The target is a bacterial protein of the MoaD/ThiS family. Its binding site combines a largely hydrophobic patch of β-strands with a C-terminal loop rich in aromatic residues.

Target sequence: MKSLTEVCLFGSLRKILGDLDDLPLQMDLNAPTALPRLLKNLKIPLNRVQVAMVNYRAVSKDTTIHPGDRISLFPKEYPVFADWKDFR

The binder is a 118-residue nanobody with this starting sequence: EVQLVESGGGLVQPGGSLTLSCAASGSISNLYAMAWYRQAPGKKRELVAGITNSGSTGYMDSVKGRFTISRDNAKNSVYLQMNSLRAEDTAVYYCAAIRSLFSDRLYWGQGTLVTVSS

Residues are numbered sequentially along each chain, without an antibody numbering scheme. All structures, and all judgments of whether a mutation helps or harms binding, are computed rather than measured.

In the starting design, binder Tyr32 and Ala33 (CDR1) and Thr52 and Ser56 (CDR2) surround target Trp84. CDR3 lies along target Tyr78, Pro79 and Val80 and places its Phe102 on the strand patch. In the framework, Leu47 covers target Pro79 and Phe81, and Tyr37 hydrogen-bonds to the backbone of target Glu77.

## Candidate 1

Following Thr52Ile in CDR2 and Leu106Tyr in CDR3, the complex is predicted to be far less stable than the starting one. Binder Thr52 and Leu106 originally rest on target Trp84 and Pro79, respectively, but the mutant cannot be placed reliably. Either larger side chain might crowd the target loop, and neither is kept.

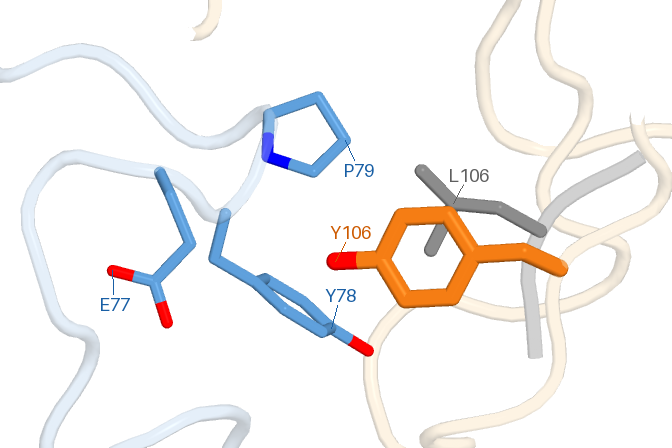
Leu106Tyr, with the old side chain gray, the new one orange, and target Glu77, Tyr78 and Pro79 blue. The close-ups each come from a single predicted structure, whose polar contacts are dashed; some don't hold up in repeat predictions, and the text doesn't count them.

## Candidate 2

The binder bearing Tyr32Met in CDR1 and Phe102Leu in CDR3 is expected to engage the target far less tightly than the starting design. The mutations remove one ring from target Trp84 and Phe87 and another from target Phe10, Met53, Tyr56 and Phe74. No dependable complex emerges, perhaps because aliphatic side chains cover these aromatic surfaces poorly.

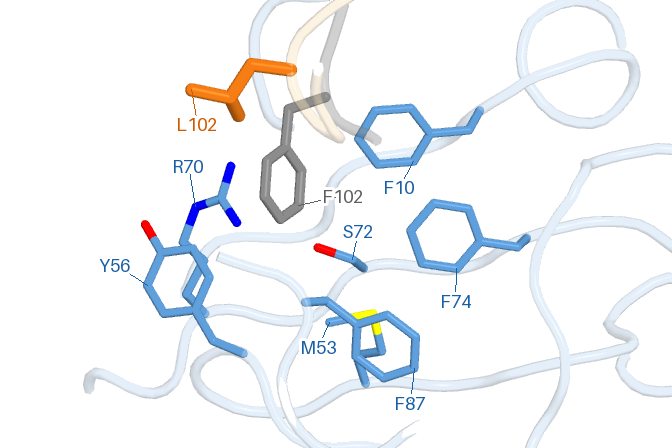
Phe102Leu, overlaid on the earlier pose, near target Phe10, Met53, Tyr56 and Phe74.

## Candidate 3

Per the model, Asn30Ser in CDR1 with Leu101Ile in CDR3 probably enhances recognition of the target. Binder Ile101 keeps leucine's contacts with target Val80 and Phe87 and its backbone hydrogen bond to target Tyr78, while trading packing against that tyrosine for target Met53. Binder Tyr32 also gains packing against target Asp86, and binder Phe102 against target Phe87.

Position 30 makes no lasting contact in either form, so the branching of isoleucine is the likelier cause, although it is not tested alone. Both mutations are carried forward.

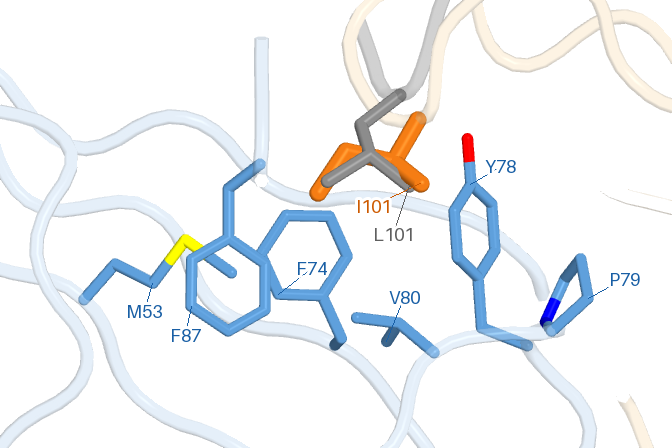
Leu101Ile among target Met53, Tyr78, Val80 and Phe87.

## Candidate 4

With Phe102Trp in CDR3, the binder is predicted to bind more tightly than the best design so far. The indole retains contact with target Met53, Tyr56, Phe74, Phe87 and Arg88, though not Phe10. Binder Ile101 gains a main-chain hydrogen bond with target Arg88, and binder Tyr32 leaves target Asp86 to lie against that arginine. The broader ring may fill the hydrophobic patch better and help settle the target's C-terminus. Trp102 is retained.

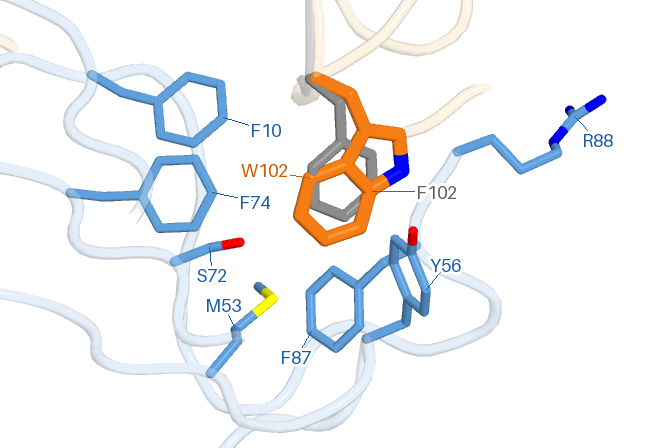
Phe102Trp beside target Met53, Tyr56, Phe74, Phe87 and Arg88.

## Candidate 5

Following Thr52Leu and the reversion Trp102Phe, the modelled complex is far less stable and has no reliable arrangement. This sequence differs from candidate 3, which does dock, only at binder position 52, implicating the leucine. Together with candidate 1, this suggests that the space beside target Trp84 suits a small threonine better than a bulkier hydrophobic residue.

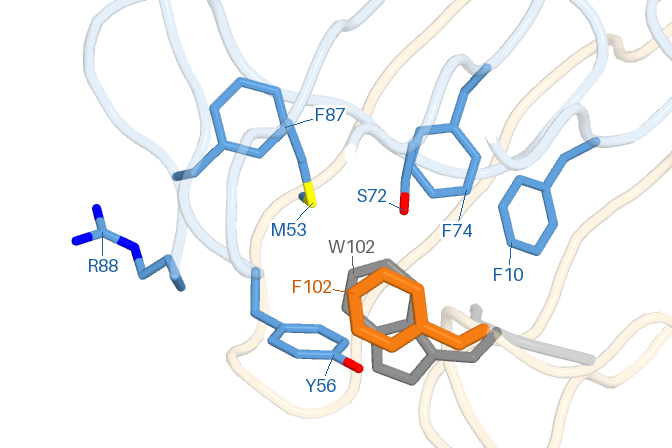
Trp102Phe beside target Phe10, Met53, Tyr56 and Phe74.

## Candidate 6

The binder bearing Asn53Asp in CDR2 and Trp102Asp is predicted to engage the target far less tightly than the best design so far. Beforehand, binder Asn53 hydrogen-bonds to target Arg88 and binder Trp102 covers the strand patch; afterward, no contacts can be trusted. Burying a short, charged side chain in place of the indole is probably costly, though the two effects are not separated.

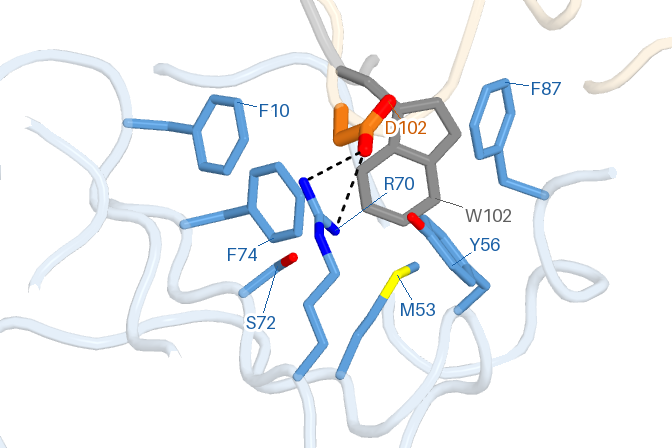
Trp102Asp near target Met53, Tyr56, Arg70 and Phe74.

## Candidate 7

Per the model, Gly58Ala in CDR2 probably impairs recognition severely. Binder Gly58 only grazes target Phe81 and Trp84, yet one added methyl group leaves the complex without a convincing structure. There may be no room for a side chain here, or the backbone may need glycine's conformational freedom.

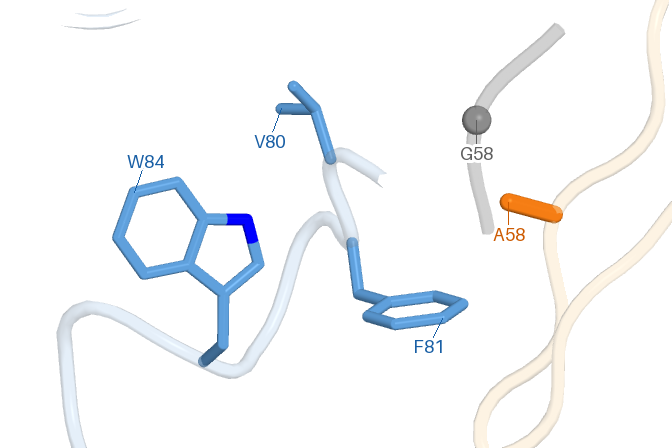
Gly58Ala next to target Val80, Phe81 and Trp84.

## Candidate 8

With Ile101Met in CDR3, the binder is expected to hold the target far more loosely. Methionine still meets target Val80 and Phe87 and keeps the backbone bond to Tyr78, but loses target Met53 and Phe74. Target Arg88 also loses its links to binder Tyr32, Ser100 and residue 101. A compact, β-branched side chain seems to bridge the strands and loop better than a flexible one.

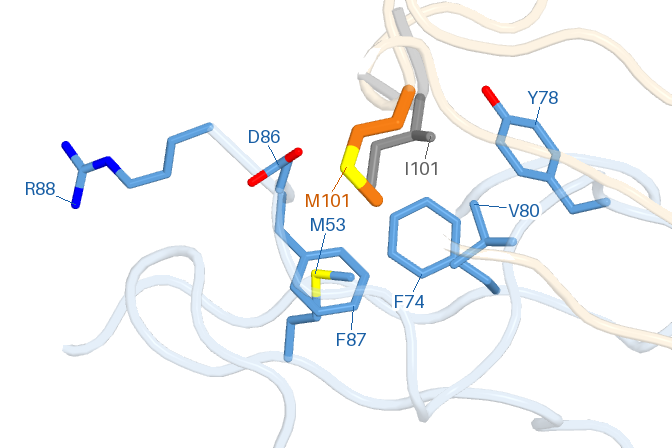
Ile101Met among target Met53, Phe74, Val80, Phe87 and Arg88.

## Candidate 9

Following Tyr32Leu in CDR1 and Arg99Lys in CDR3, the complex is computed to be far less stable, and its geometry is uncertain. Binder Tyr32 had lain against target Trp84, Phe87 and Arg88, whereas binder Arg99 only brushed Arg88. Since lysine preserves the charge, loss of the ring is the more plausible, though unproven, cause.

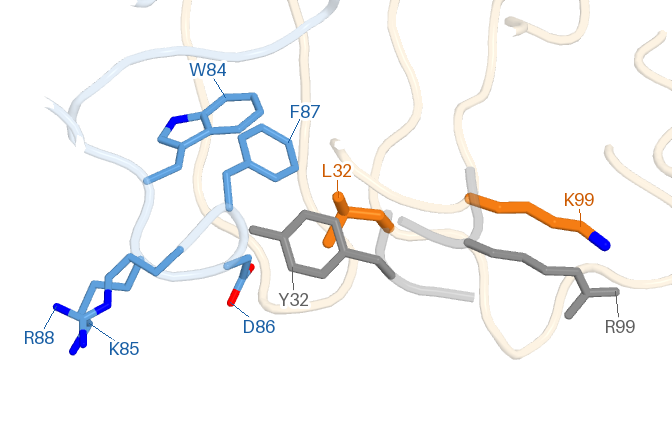
Tyr32Leu and Arg99Lys along target Trp84 through Arg88.

## Candidate 10

The binder bearing Asn53His in CDR2 is predicted to engage the target much less tightly than the best design so far. The hydrogen bond from this position moves from target Arg88 to Asp86, whose backbone also bonds to binder Tyr32. Meanwhile, binder Ser100, Ile101 and Trp102 lose interactions with target Arg88. The new bonds apparently do not compensate for releasing the C-terminus.

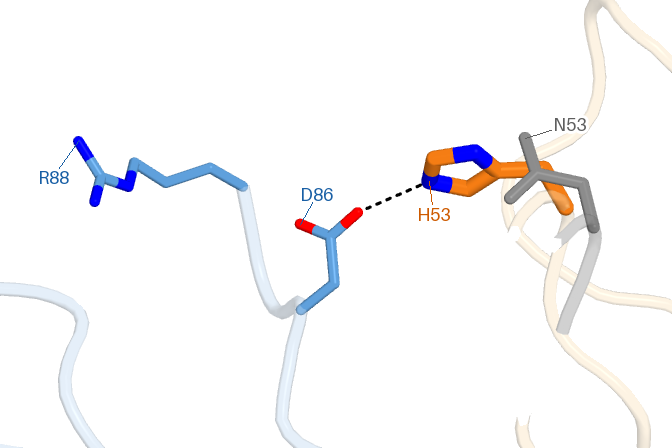
Asn53His with target Asp86 and Arg88.

## Candidate 11

Per the model, Tyr32Asp with Trp102Met probably impairs recognition greatly. The binder gives up its rings against target Trp84 and Phe87 and over the strand patch, and no credible binding mode remains. As in candidate 2, the result suggests that at least one of these positions needs an aromatic side chain.

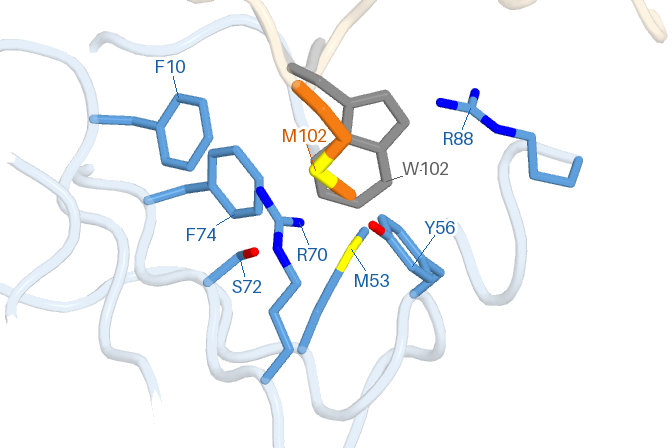
Trp102Met near target Phe10, Met53, Tyr56 and Phe74.

## Candidate 12

With Ile98Thr and Leu106Ile, both in CDR3, the binder is predicted to bind more tightly than the best design so far. Binder Ile98 had rested on target Tyr78 and Pro79, whereas threonine only skims Pro79; binder Ile106 keeps leucine's contact with that proline.

Elsewhere, binder Tyr32 shifts from target Arg88 to pack against and hydrogen-bond with Asp86, and binder Ser56 bonds to the backbone of target Lys85. Hydrogen bonds from binder Thr57 to target Trp84 and binder Ser100 to target Arg88 disappear. These mixed changes do not clearly explain the gain. Both mutations are carried forward.

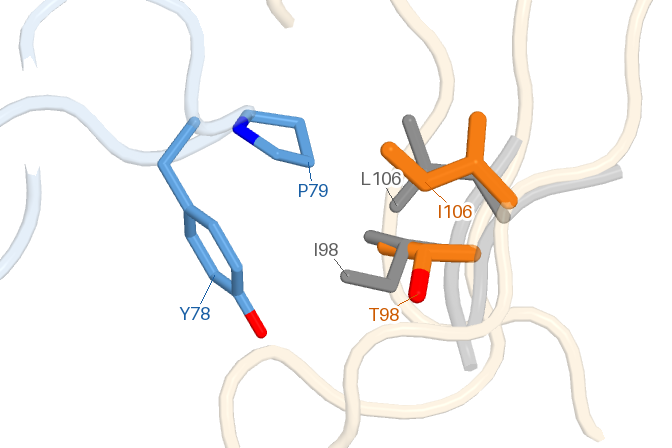
Ile98Thr and Leu106Ile beside target Tyr78 and Pro79.

## Candidate 13

Following Gly50Thr and Gly58Ile in CDR2, the predicted complex is far less stable and lacks a well-defined orientation. Both binder glycines lightly touch target Phe81 and Trp84. Branched side chains here probably keep those rings from approaching the binder surface.

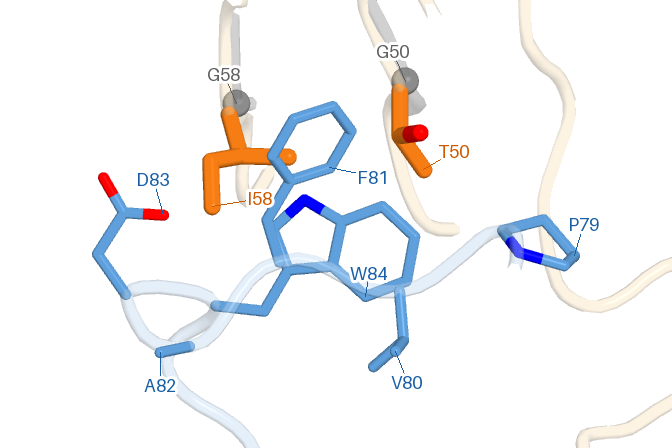
Gly50Thr and Gly58Ile, overlaid on the earlier pose, along target Pro79 through Trp84.

## Candidate 14

The binder bearing Ile51Val and Gly58Tyr in CDR2 is expected to engage the target far less tightly than the best design so far. Binder Ile51 makes only marginal contact with target Trp84, and binder Gly58 with target Phe81, Asp83 and Trp84. The mutant has no trustworthy placement. Because even alanine is poorly tolerated at position 58, the tyrosine is the stronger suspect.

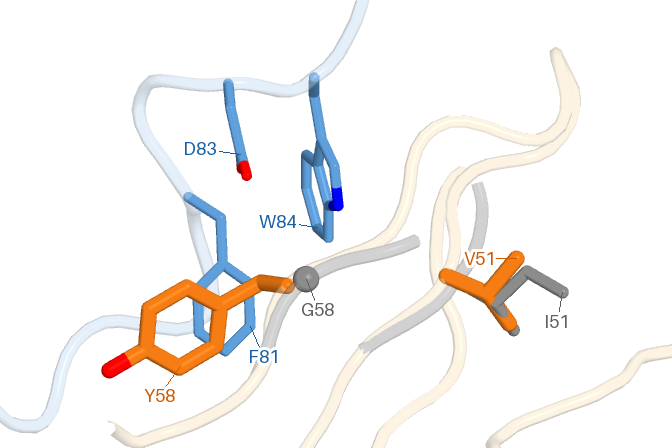
Gly58Tyr and Ile51Val, overlaid on the earlier pose, near target Phe81, Asp83 and Trp84.

## Candidate 15

Per the model, Gly50Tyr with the reversion Ile101Leu probably weakens recognition sharply. Binder Ile101 had contacted target Met53, Val80 and Phe87; the new contacts cannot be assigned. Leucine permits docking in the starting design, so a tyrosine crowding target Phe81 and Trp84 seems the greater problem.

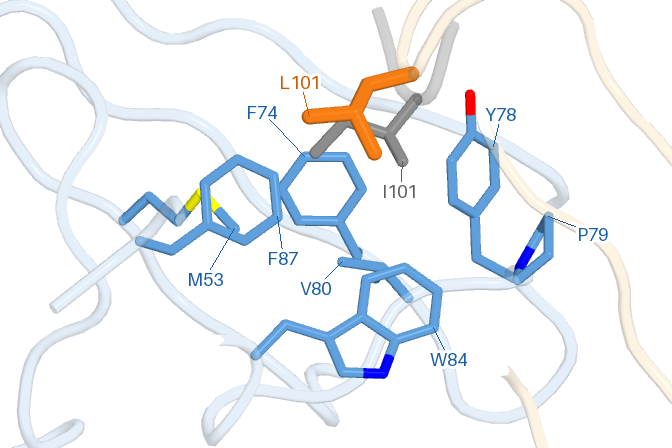
Ile101Leu, overlaid on the earlier pose, among target Met53, Tyr78, Val80 and Phe87.

## Candidate 16

With Gly50Gln in CDR2 and Asp104Gly in CDR3, predicted binding is far looser, and no reliable complex forms. Binder Asp104 had made a salt bridge with target Arg14 and hydrogen bonds to target Tyr78 and the Gly11 backbone. Glycine removes that carboxylate, while glutamine adds bulk near target Phe81 and Trp84. Either could account for the loss.

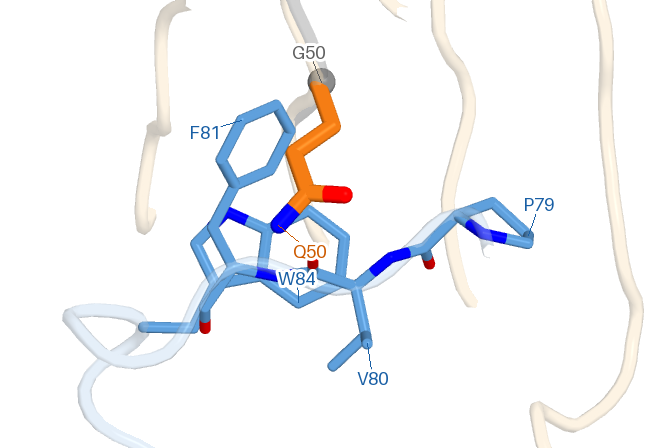
Gly50Gln, overlaid on the earlier pose, near target Pro79, Val80, Phe81 and Trp84.

## Candidate 17

Following Ser103Ile in CDR3, the modelled complex is far less stable and cannot be resolved with confidence. Binder Ser103 bonds to target Tyr78 through its backbone, which isoleucine could in principle also do, so the contacts do not explain the result. A change in loop shape is one possibility.

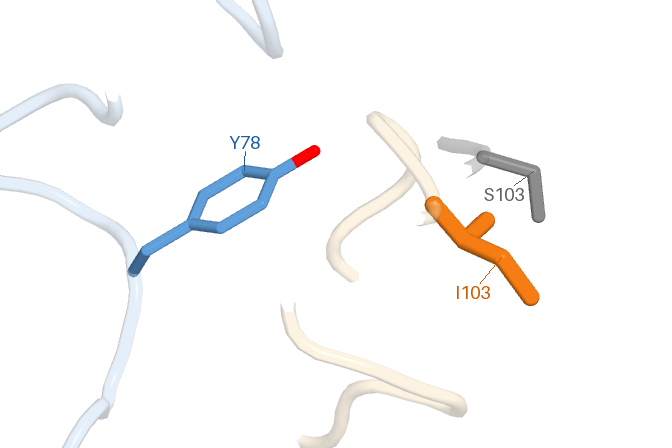
Ser103Ile beside target Tyr78.

## Candidate 18

The binder bearing Ser56Gln in CDR2 is predicted to engage the target far less tightly than the best design so far. Glutamine keeps serine's contact with target Trp84 and its bond to the Lys85 backbone, and adds packing against Lys85. Binder Thr57 regains its bond to target Trp84, while binder Tyr32 meets target Arg88 and moves its hydrogen bond from the side chain of target Asp86 to the backbone. These contacts offer no clear reason for so large a decline.

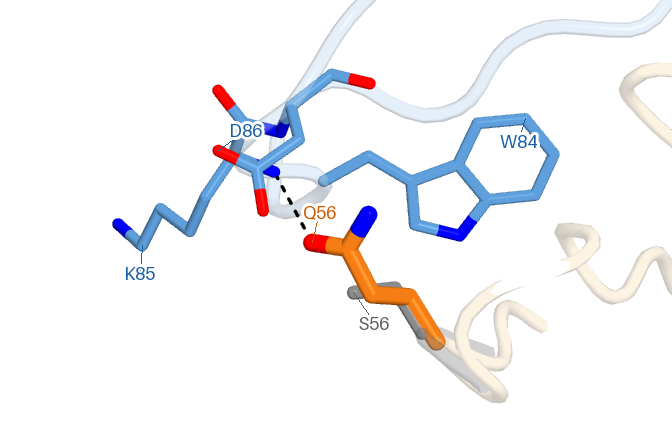
Ser56Gln beside target Trp84, Lys85 and Asp86.

## The resulting design

Candidate 12 is the best design overall and is predicted to bind far better than the starting nanobody, with a confidently modelled interface. It carries Asn30Ser, Ile98Thr, Leu101Ile, Phe102Trp and Leu106Ile.

Final sequence: EVQLVESGGGLVQPGGSLTLSCAASGSISSLYAMAWYRQAPGKKRELVAGITNSGSTGYMDSVKGRFTISRDNAKNSVYLQMNSLRAEDTAVYYCAATRSIWSDRIYWGQGTLVTVSS

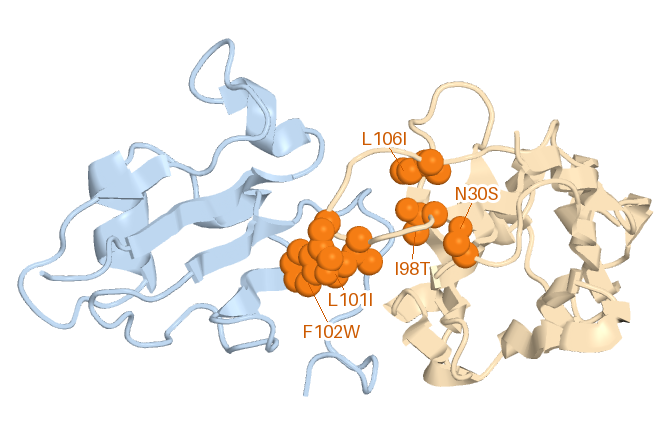
The whole final complex, with the target pale blue, the binder pale orange and side chains that differ from the start as orange spheres.

The predictions favor a CDR3 that spans the target's strands and C-terminal loop. This means a large aromatic residue at binder position 102, preferably tryptophan, over target Phe10, Met53, Tyr56 and Phe74, and isoleucine at 101 against target Met53, Val80 and Phe87. Alongside them, the favored binder keeps Ser103 and Asp104 bonded to target Tyr78, with the aspartate also pairing with target Arg14, and an aliphatic residue at 106 on target Pro79.

Around target Phe81 and Trp84, the predictions favor a close-fitting binder surface: tyrosine at 32, small polar residues at 52 and 56, asparagine at 53 and glycine at 50 and 58, supported by framework Tyr37 and Leu47. Several of these preferences rest only on paired mutations. The changes to avoid, by these predictions, are replacing the binder's interface rings with aliphatic or charged side chains, placing flexible methionine at 101, and adding bulk at 103 or on the CDR2 face that receives target Trp84.